Designing a minibinder against a SIAH-type domain protein

The surface this binder covers is a patch of strands and loops, rich in aromatic and basic side chains, on a SIAH-type domain-containing protein from the plant order Malpighiales.

Target sequence: MKYGCKETVSYSKECDHEKSCIYATCSCPVSGCSFVSSSKQLYSHLSSIHVGDVKHFEYDCKIPVSFTASKKFVVLQEKKEGVVFILNNALQIMGNVIAVSCIGPSSKGGYFYELSANSKGNGLIFRSFTPCFRSRADNPPSLRFLLVPGGFFGSGEKVTLDLCIWRKDAYSFHHPKQ

Starting binder, 65 residues with two helices: SEVKREFLRRKEEILDAIMEVNDLMHEAQERGDIAAALEYNRQLDALIYQFVQLIEDYGAYKASQ

Modelled complex:
């Protein structure tokens, strides 16, 4: 069963159907929070209520992200615009499957990003554009991900990545600041 | 300048292609056509590589001016 825009279209209100889809609700991704709102209100909610539960970052800057191999996700929020992203981590038999998505309506996606991992002279790099989902639970399986093979970091339980997400209007994507 | 204008034109062309192939990949996945989805995914890898090369080439040009 899909939760999404399923609405009865009235003859006089094709525009109302589109507005309703645009304002469809988004769920707060923070564990234990039941807040549901428009994407704009969700961004404000995270900024005011969950400051300590999210990792803040700036566009165009490479940031380190570390987590235990079994951690399912990291909530990220951009400092100036407040846009919310989810770094998803799925521990599979072959290793960790990692991808970044945006929370909001479908028009909110499309951010260029880079994930990289380095260990013992070996490097992994993955570049793609974020998709957009209304909730963390709506993130379906995707072919666009970084695979960190089992054992890449040795016997440790930590995954350490560098992440950069670029502003949509930036024309220089080739080198993160800092 | 003419070089910057051409860069922006080429960037938009590649971004449009990326968005189109991404839609095709998702559509193939939804209909269960895994072979097509994997092929579109390979095409996305190639397009993103071209996108990065375009950005790097323009950066090198600007540094040489």
């Amino acid at each position: 069963m899909k939760y999404g825009c399923k609405e009865t279209v009235s003859y006089s209100k094709e525009c109302d159907h589109e507005k309703s889809c645009i304002y469809a609700t988004c769920s707060c991704p923070v564990s234990g929070c039941s807040f549901v709102s428009s994407s704009k209100q969700l961004y404000s909610h995270l900024s005011s209520i969950h400051v300590g539960d999210v990792k803040h970052f700036e566009y165009d800057c490479k940031i380190p992200v570390s987590f235990t191999a079994s951690k399912k996700f990291v909530v990220l929020q951009e400092k100036k615009e407040g846009v919310v992203f989810i770094l998803n981590n799925a521990l599979q038999i072959m290793g960790n499957v990692i991808a970044v998505s945006c929370i909001g309506p479908s028009s909110k996606g499309g951010y260029f990003y880079e994930l990289s991992a380095n260990s013992k002279g070996n490097g992994l790099i993955f570049r793609s554009f974020t998709p957009c989902f209304r909730s963390r639970a709506d993130n379906p399986p995707s072919l666009r991900f970084l695979l960190v093979p089992g054992g890449f970091f040795g016997s440790g339980e930590k995954v350490t990545l560098d992440l950069c997400i670029w502003r949509k209007d930036a024309y220089s994507f080739h080198h993160p600041k800092q | 300048s003419e070089v910057k204008r051409e860069f922006l034109r080429r960037k938009e062309e590649i971004l449009d292609a990326i968005m189109e192939v991404n839609d095709l990949m998702h559509e193939a996945q939804e209909r269960g056509d895994i072979a097509a989805a994997l092929e579109y995914n390979r095409q996305l890898d190639a397009l993103i590589y071209q996108f990065v090369q375009l950005i790097e080439d323009y950066g090198a040009y600007k540094a040489s001016q």

At the outset, the binder lies across the target's R127, F129, F112 and F173 and reaches a loop carrying L143 and R144. The structures and binding effects described here may be plausible, but all are computed and none is measured. Each design is compared with the template, the best design up to that point, and ranking higher means better predicted binding. Edits always refer to binder residues.

1. Q: The binder's I55, in the second helix, rests against the target's F173. What does I55Y do? A: The design ranks far lower, and the starting binder remains the template. No reliable binding arrangement is predicted, so there are no new contacts to inspect. Since this is the only edit, a plausible inference is that tyrosine's broad, rigid ring fits poorly beside F173.

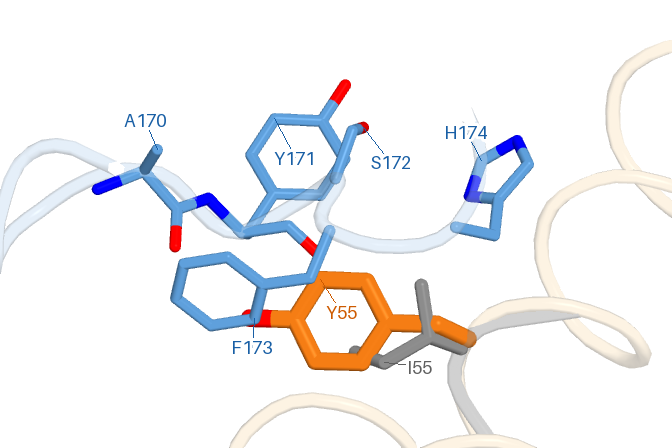
I55Y, laid onto the earlier design's pose, is shown near target residues A170 to H174, with the old side chain gray, the new one orange and the target's residues blue. Here and below, any dashes link polar atoms that lie close in one sampled model; the text counts only contacts that most of the models share.

2. Q: In the binder, F7 has no lasting target contact, Q29 lies against the target's L143, and D45 forms a salt bridge with its R144. How do F7L, Q29R and D45N fare together? A: They rank lower and are dropped. L7 stays off the target, while R29 hydrogen-bonds to the backbone of P141 and touches S142 and L143. N45 still hydrogen-bonds to R144 but has no charge to pair with it. Losing the salt bridge may outweigh the gains, though a later design does without it at no clear cost, so the cause is uncertain.

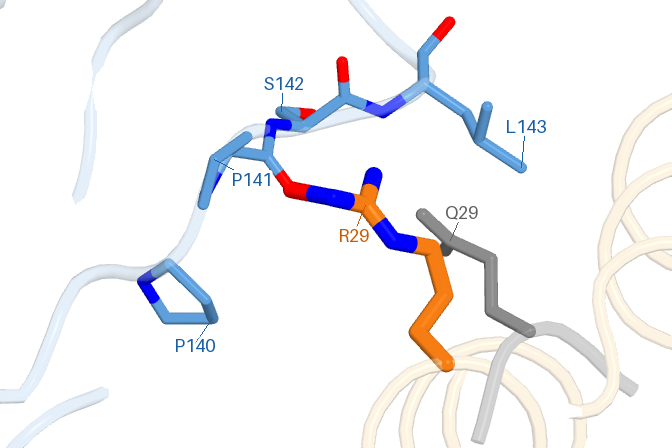
Q29R is shown with the target's P140, P141, S142 and L143.

3. Q: The binder's L15 sits against the target's F129, H26 makes no steady contact, and N41 touches L143 while hydrogen-bonding to R144. What comes of L15Y, H26M and N41S? A: This design ranks much higher and becomes the template, with all three edits carried forward. Y15 keeps the F129 contact and adds a hydrogen bond to the backbone of the target's G110. M26 reaches the target's F133, and the smaller S41 holds the bonds to R144 while giving up L143. Tyrosine probably suits a site where a nonpolar ring adjoins exposed backbone, and methionine offers F133 a flexible, greasy partner. No single edit can be given the credit.

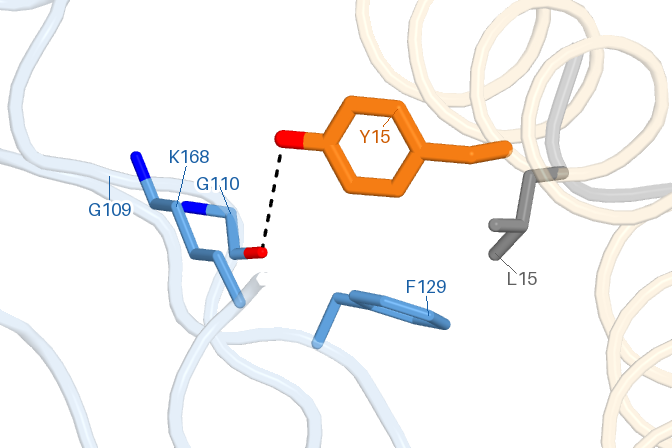
L15Y is shown with the target's G109, G110, F129 and K168.

4. Q: Now the binder's M26 meets the target's F133, D45 pairs with R144, and I55 lies against S172 and F173. What happens with M26N, D45E and I55F? A: The ranking falls far lower, and the template stands. The prediction cannot place this binder with confidence. Asparagine is shorter and more polar than methionine, glutamate carries the negative charge farther out, and phenylalanine again puts a ring at position 55. That last change echoes I55Y, but any of the three could contribute.

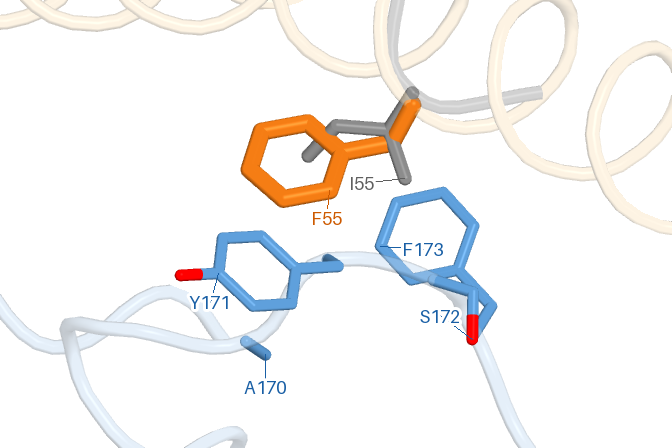
I55F, laid onto the earlier design's pose, is shown near the target's A170, Y171, S172 and F173.

5. Q: The binder's I18 touches the target's F129, I48 touches S128 and F129, and I55 touches S172 and F173. Where do I18Y, I48H and I55L leave the design? A: Far lower than the template, so none is kept. The complex is too uncertain for its contacts to be read. Tyrosine and histidine may crowd the space around F129, with histidine also adding polarity there, but the effect of leucine at 55 cannot be separated from theirs.

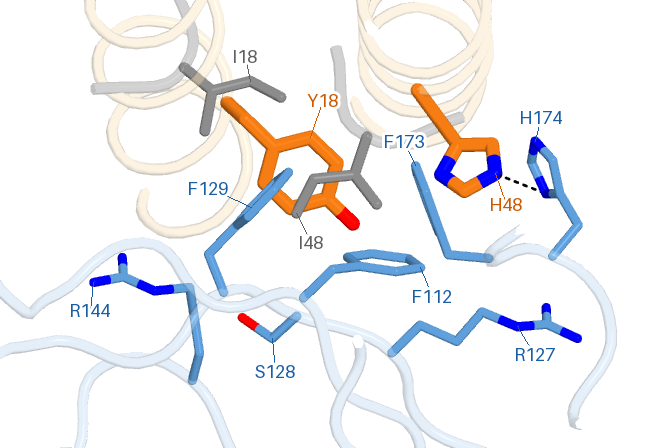
I48H and I18Y are shown with target residues including F112, R127, S128 and F129.

6. Q: The binder's F7 rests on the target's Y171, which Y58 only grazes, and Y15 contacts F129 and bonds to the G110 backbone. What follows from F7Q, Y15Q and Y58I? A: The design ranks much lower and is set aside. Neither Q7 nor I58 holds on to the target. Q15 still touches F129 but loses the hydrogen bond, and the binder's M19 slips away from F129. Removing three aromatic rings probably strips away useful nonpolar surface, and glutamine, though polar, does not reproduce tyrosine's bond to the loop.

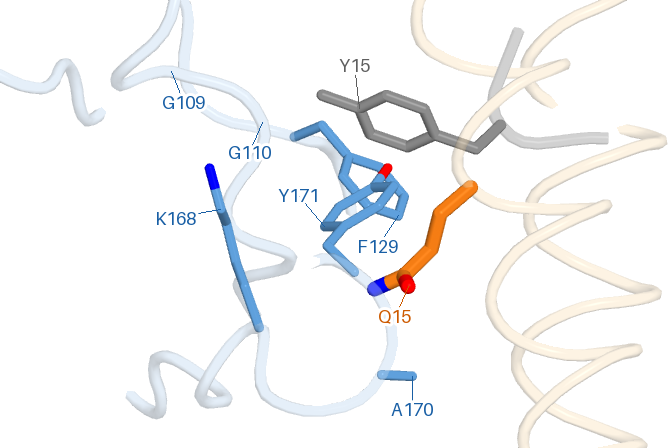
Y15Q is shown with target residues including G109, G110, F129 and K168.

7. Q: The binder's M19 lies against the target's G110 and F129, D45 pairs with R144, and F51 meets F112 and F129. What is the effect of M19S, D45G and F51A? A: A far lower ranking results, leaving the template in place. No dependable model of the complex emerges. All three side chains shrink, which presumably hollows out the interface and removes the charge opposite R144. Glycine also tends to destabilize a helix.

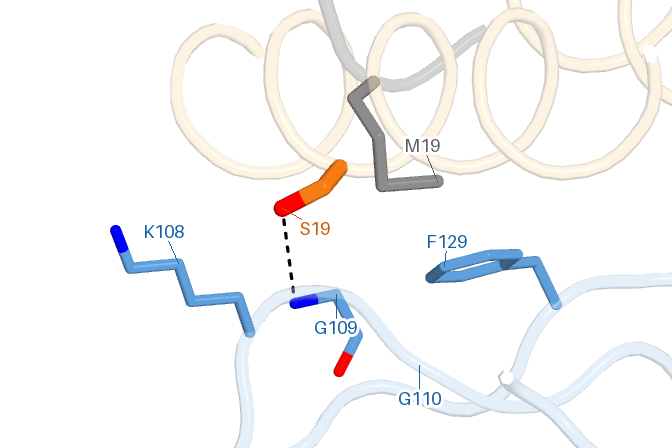
M19S is shown with the target's K108, G109, G110 and F129.

8. Q: The binder's I55 still sits against the target's S172 and F173. How does I55M compare? A: It ranks higher, and M55 joins the template. Methionine keeps both contacts and extends to the target's A170 and Y171, while the binder's M19 picks up G109. A slender, unbranched chain can probably follow this stretch of the target more closely than isoleucine does. That fits the earlier designs, where rings or a branched leucine at 55 appear only in poorly ranked binders.

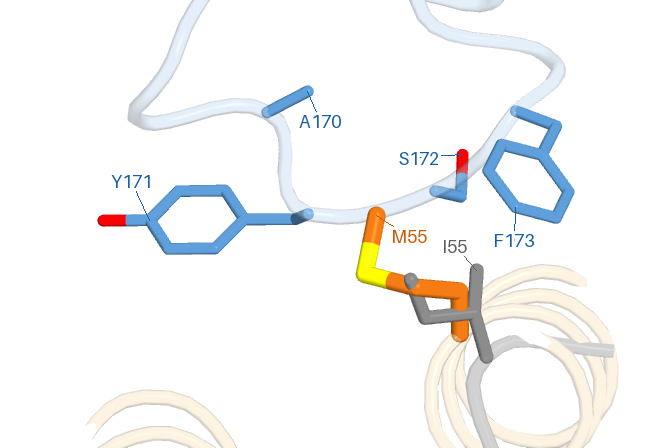
I55M is shown with the target's A170, Y171, S172 and F173.

9. Q: The binder's L8 and Y58 both touch the target's Y171, and K11 hydrogen-bonds to the backbone of K168 and A170. What do L8V, K11L and Y58S bring? A: Together they rank lower, and the template is unchanged. None of the new residues keeps a steady contact. The binder shifts, its K4 and F7 leave Y171, and its Y61 finds the target's E114, R127 and W166. Leucine cannot replace lysine's side-chain hydrogen bonds, and the new contacts apparently fail to make up for the loosened hold on this loop.

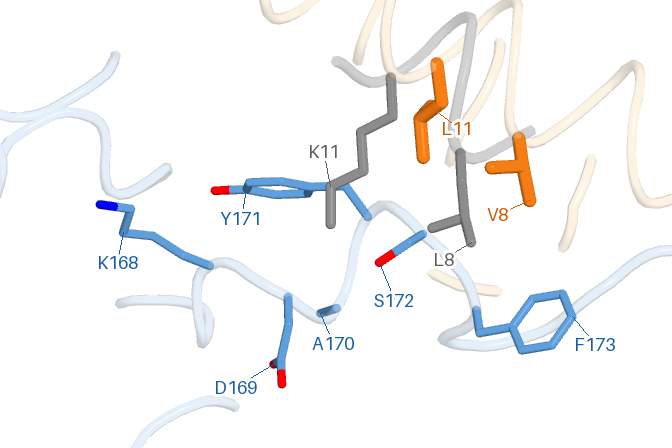
K11L and L8V are shown with target residues K168 to F173.

10. Q: The binder's E6 has no regular target partner, I48 touches the target's S128 and F129, and E56 touches F173. How do E6R, I48V and E56D turn out? A: The design ranks about level with the template and is not adopted. R6 remains free of the target, V48 contacts R127 and F129, and D56 just brushes F173 and K177. Valine preserves isoleucine's branched, nonpolar character, which may be all that position 48 needs.

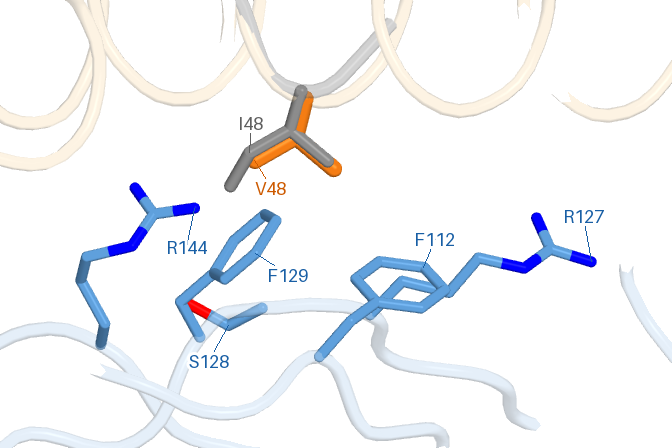
I48V is shown with target residues including R127, S128 and F129.

11. Q: The binder's F51 nestles against the target's F112 and F129. What does F51I do on its own? A: It ranks far lower, so F51 stays. Isoleucine makes only faint contact with F129 and F173. Although the binder's I48 gains F112, Y15 loses its bond to G110 and E56 leaves F173. Being nonpolar is evidently not enough here: the flat ring probably fills the space between the target's aromatics and steadies the rest of the interface. This also fits the poor showing of the design containing F51A.

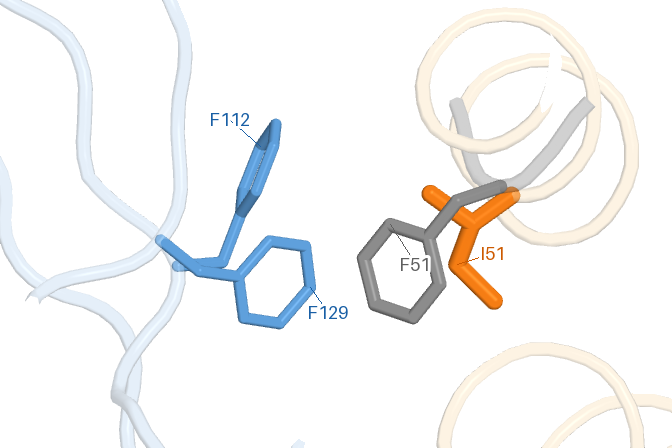
F51I is shown with the target's F112 and F129.

12. Q: The binder's L38 touches the target's L143, D45 pairs with R144, and V52 contacts F112 and F173. What is the result of L38V, D45Y and V52F? A: The ranking is essentially unchanged, and the template is retained. V38 hardly reaches L143. Y45 trades the salt bridge for contact with F126 and R144 and a hydrogen bond to the L143 backbone, and F52 spreads over F112, R127, W166 and F173. Meanwhile, the binder's Y15 leaves G110 and F129 for F112, and K11 loses its bond to K168. The gains and losses seem to cancel.

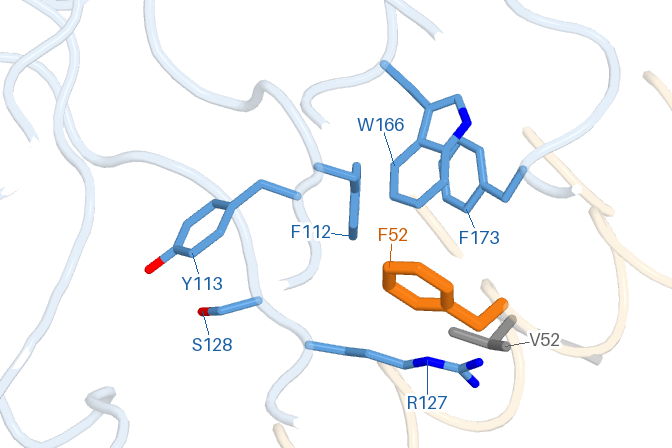
V52F is shown with target residues including F112, R127, W166 and F173, with the old binder laid onto the new pose.

13. Q: The binder's E12 has no stable contact, I18 touches the target's F129, and M19 lies along G109, G110 and F129. How do E12Q, I18A and M19D perform? A: This design ranks higher, and all three edits enter the template. Q12 only skims the target's D169, A18 meets both F112 and F129, and D19 touches K108 and F129 while hydrogen-bonding to the backbone of G109 and G110. The binder settles differently: K4 and F7 leave Y171, K11 bonds to the R167 backbone, and Y15 engages Y111, F112 and W166. Alanine may let the helix come closer, while aspartate suits the exposed backbone NH groups of a glycine-rich loop. Their separate shares are unknown.

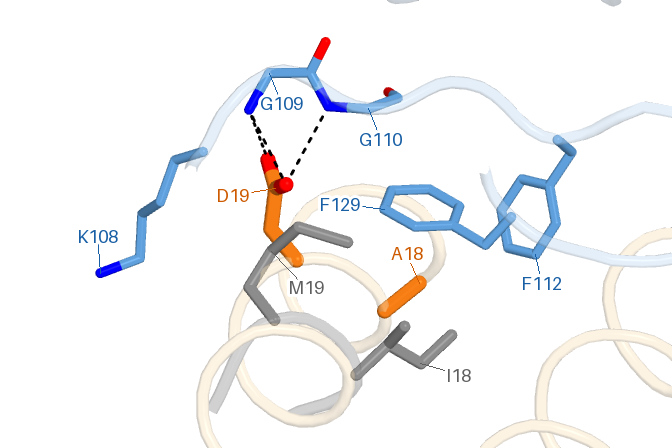
M19D and I18A are shown with the target's K108, G109, G110, F112 and F129.

14. Q: The binder's Q12 skims the target's D169, and A18 meets F112 and F129. Y15 sits among Y111, F112, F129, R167 and K168, bonding to the backbone of F112 and W166. What happens with Q12A, Y15F and A18V? A: The design comes out lower, and the edits are discarded. A12 has no steady contact, F15 retains only K168, and V18 only F129. The binder shifts, with K4 and F7 returning to Y171. Phenylalanine lacks the hydroxyl that probably anchors Y15, and valine's extra bulk may push the helix off F112.

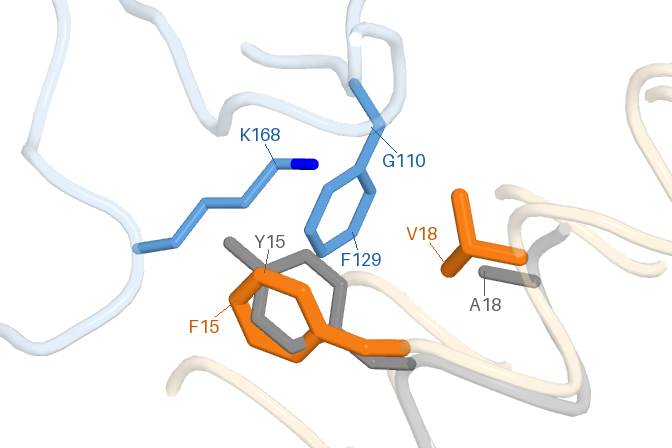
Y15F and A18V are shown with the target's G110, F129 and K168, with the old binder laid onto the new pose.

15. Q: The binder's L47 makes only glancing contact with the target's F112. What does L47V change? A: The two designs rank about the same, and the template keeps L47. Valine sits more steadily against F112, but with no clear predicted benefit, suggesting that either side chain will serve here.

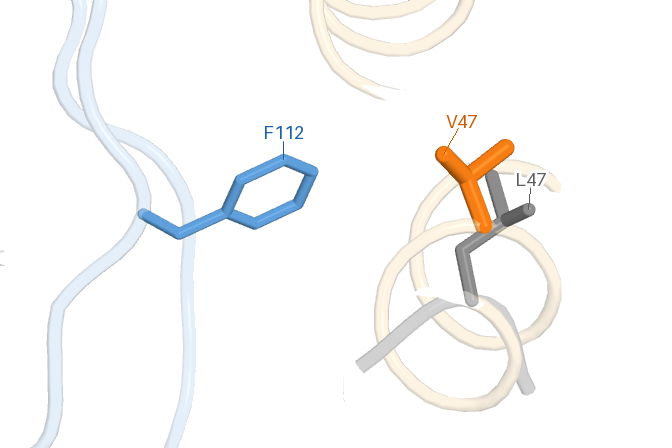
L47V is shown with the target's F112.

The best design overall is design 13, which ranks far higher than the start and has a confidently predicted interface. It carries E12Q, L15Y, I18A, M19D, H26M, N41S and I55M.

Final sequence: SEVKREFLRRKQEIYDAADEVNDLMMEAQERGDIAAALEYSRQLDALIYQFVQLMEDYGAYKASQ

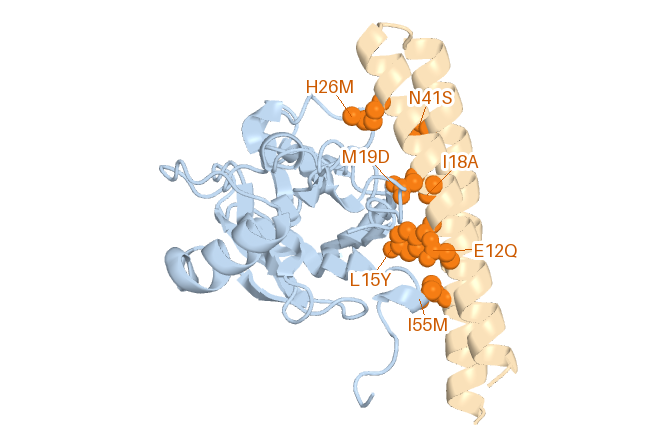
The whole final complex is shown with the target pale blue, the binder pale orange and the side chains that differ from the start as orange spheres.

The predictions favor a binder built around the target's F112 and F129. Binder position 51 does best with an aromatic ring, 15 with a tyrosine that can also bond to backbone, and 18 with a small residue such as alanine. Position 48 accepts isoleucine or valine. The preferences at 15 and 18 come from combined edits and are less certain than the one at 51.

Around that core, the favored model has the binder's D19 bonding to the target's glycine loop, E20 and D23 pairing with K108, K11 bonding to the R167 backbone, and M26 covering F133 and P140. The binder's S41 and D45 hold the target's R144, although tyrosine at 45 is tolerated alongside other edits. Methionine is favored at 55, even though it is no longer among the main contacts once the binder shifts. The predictions argue against rings at 55, added bulk at 18, a smaller side chain at 51, and the loss of hydrogen-bonding groups at 11 and 15.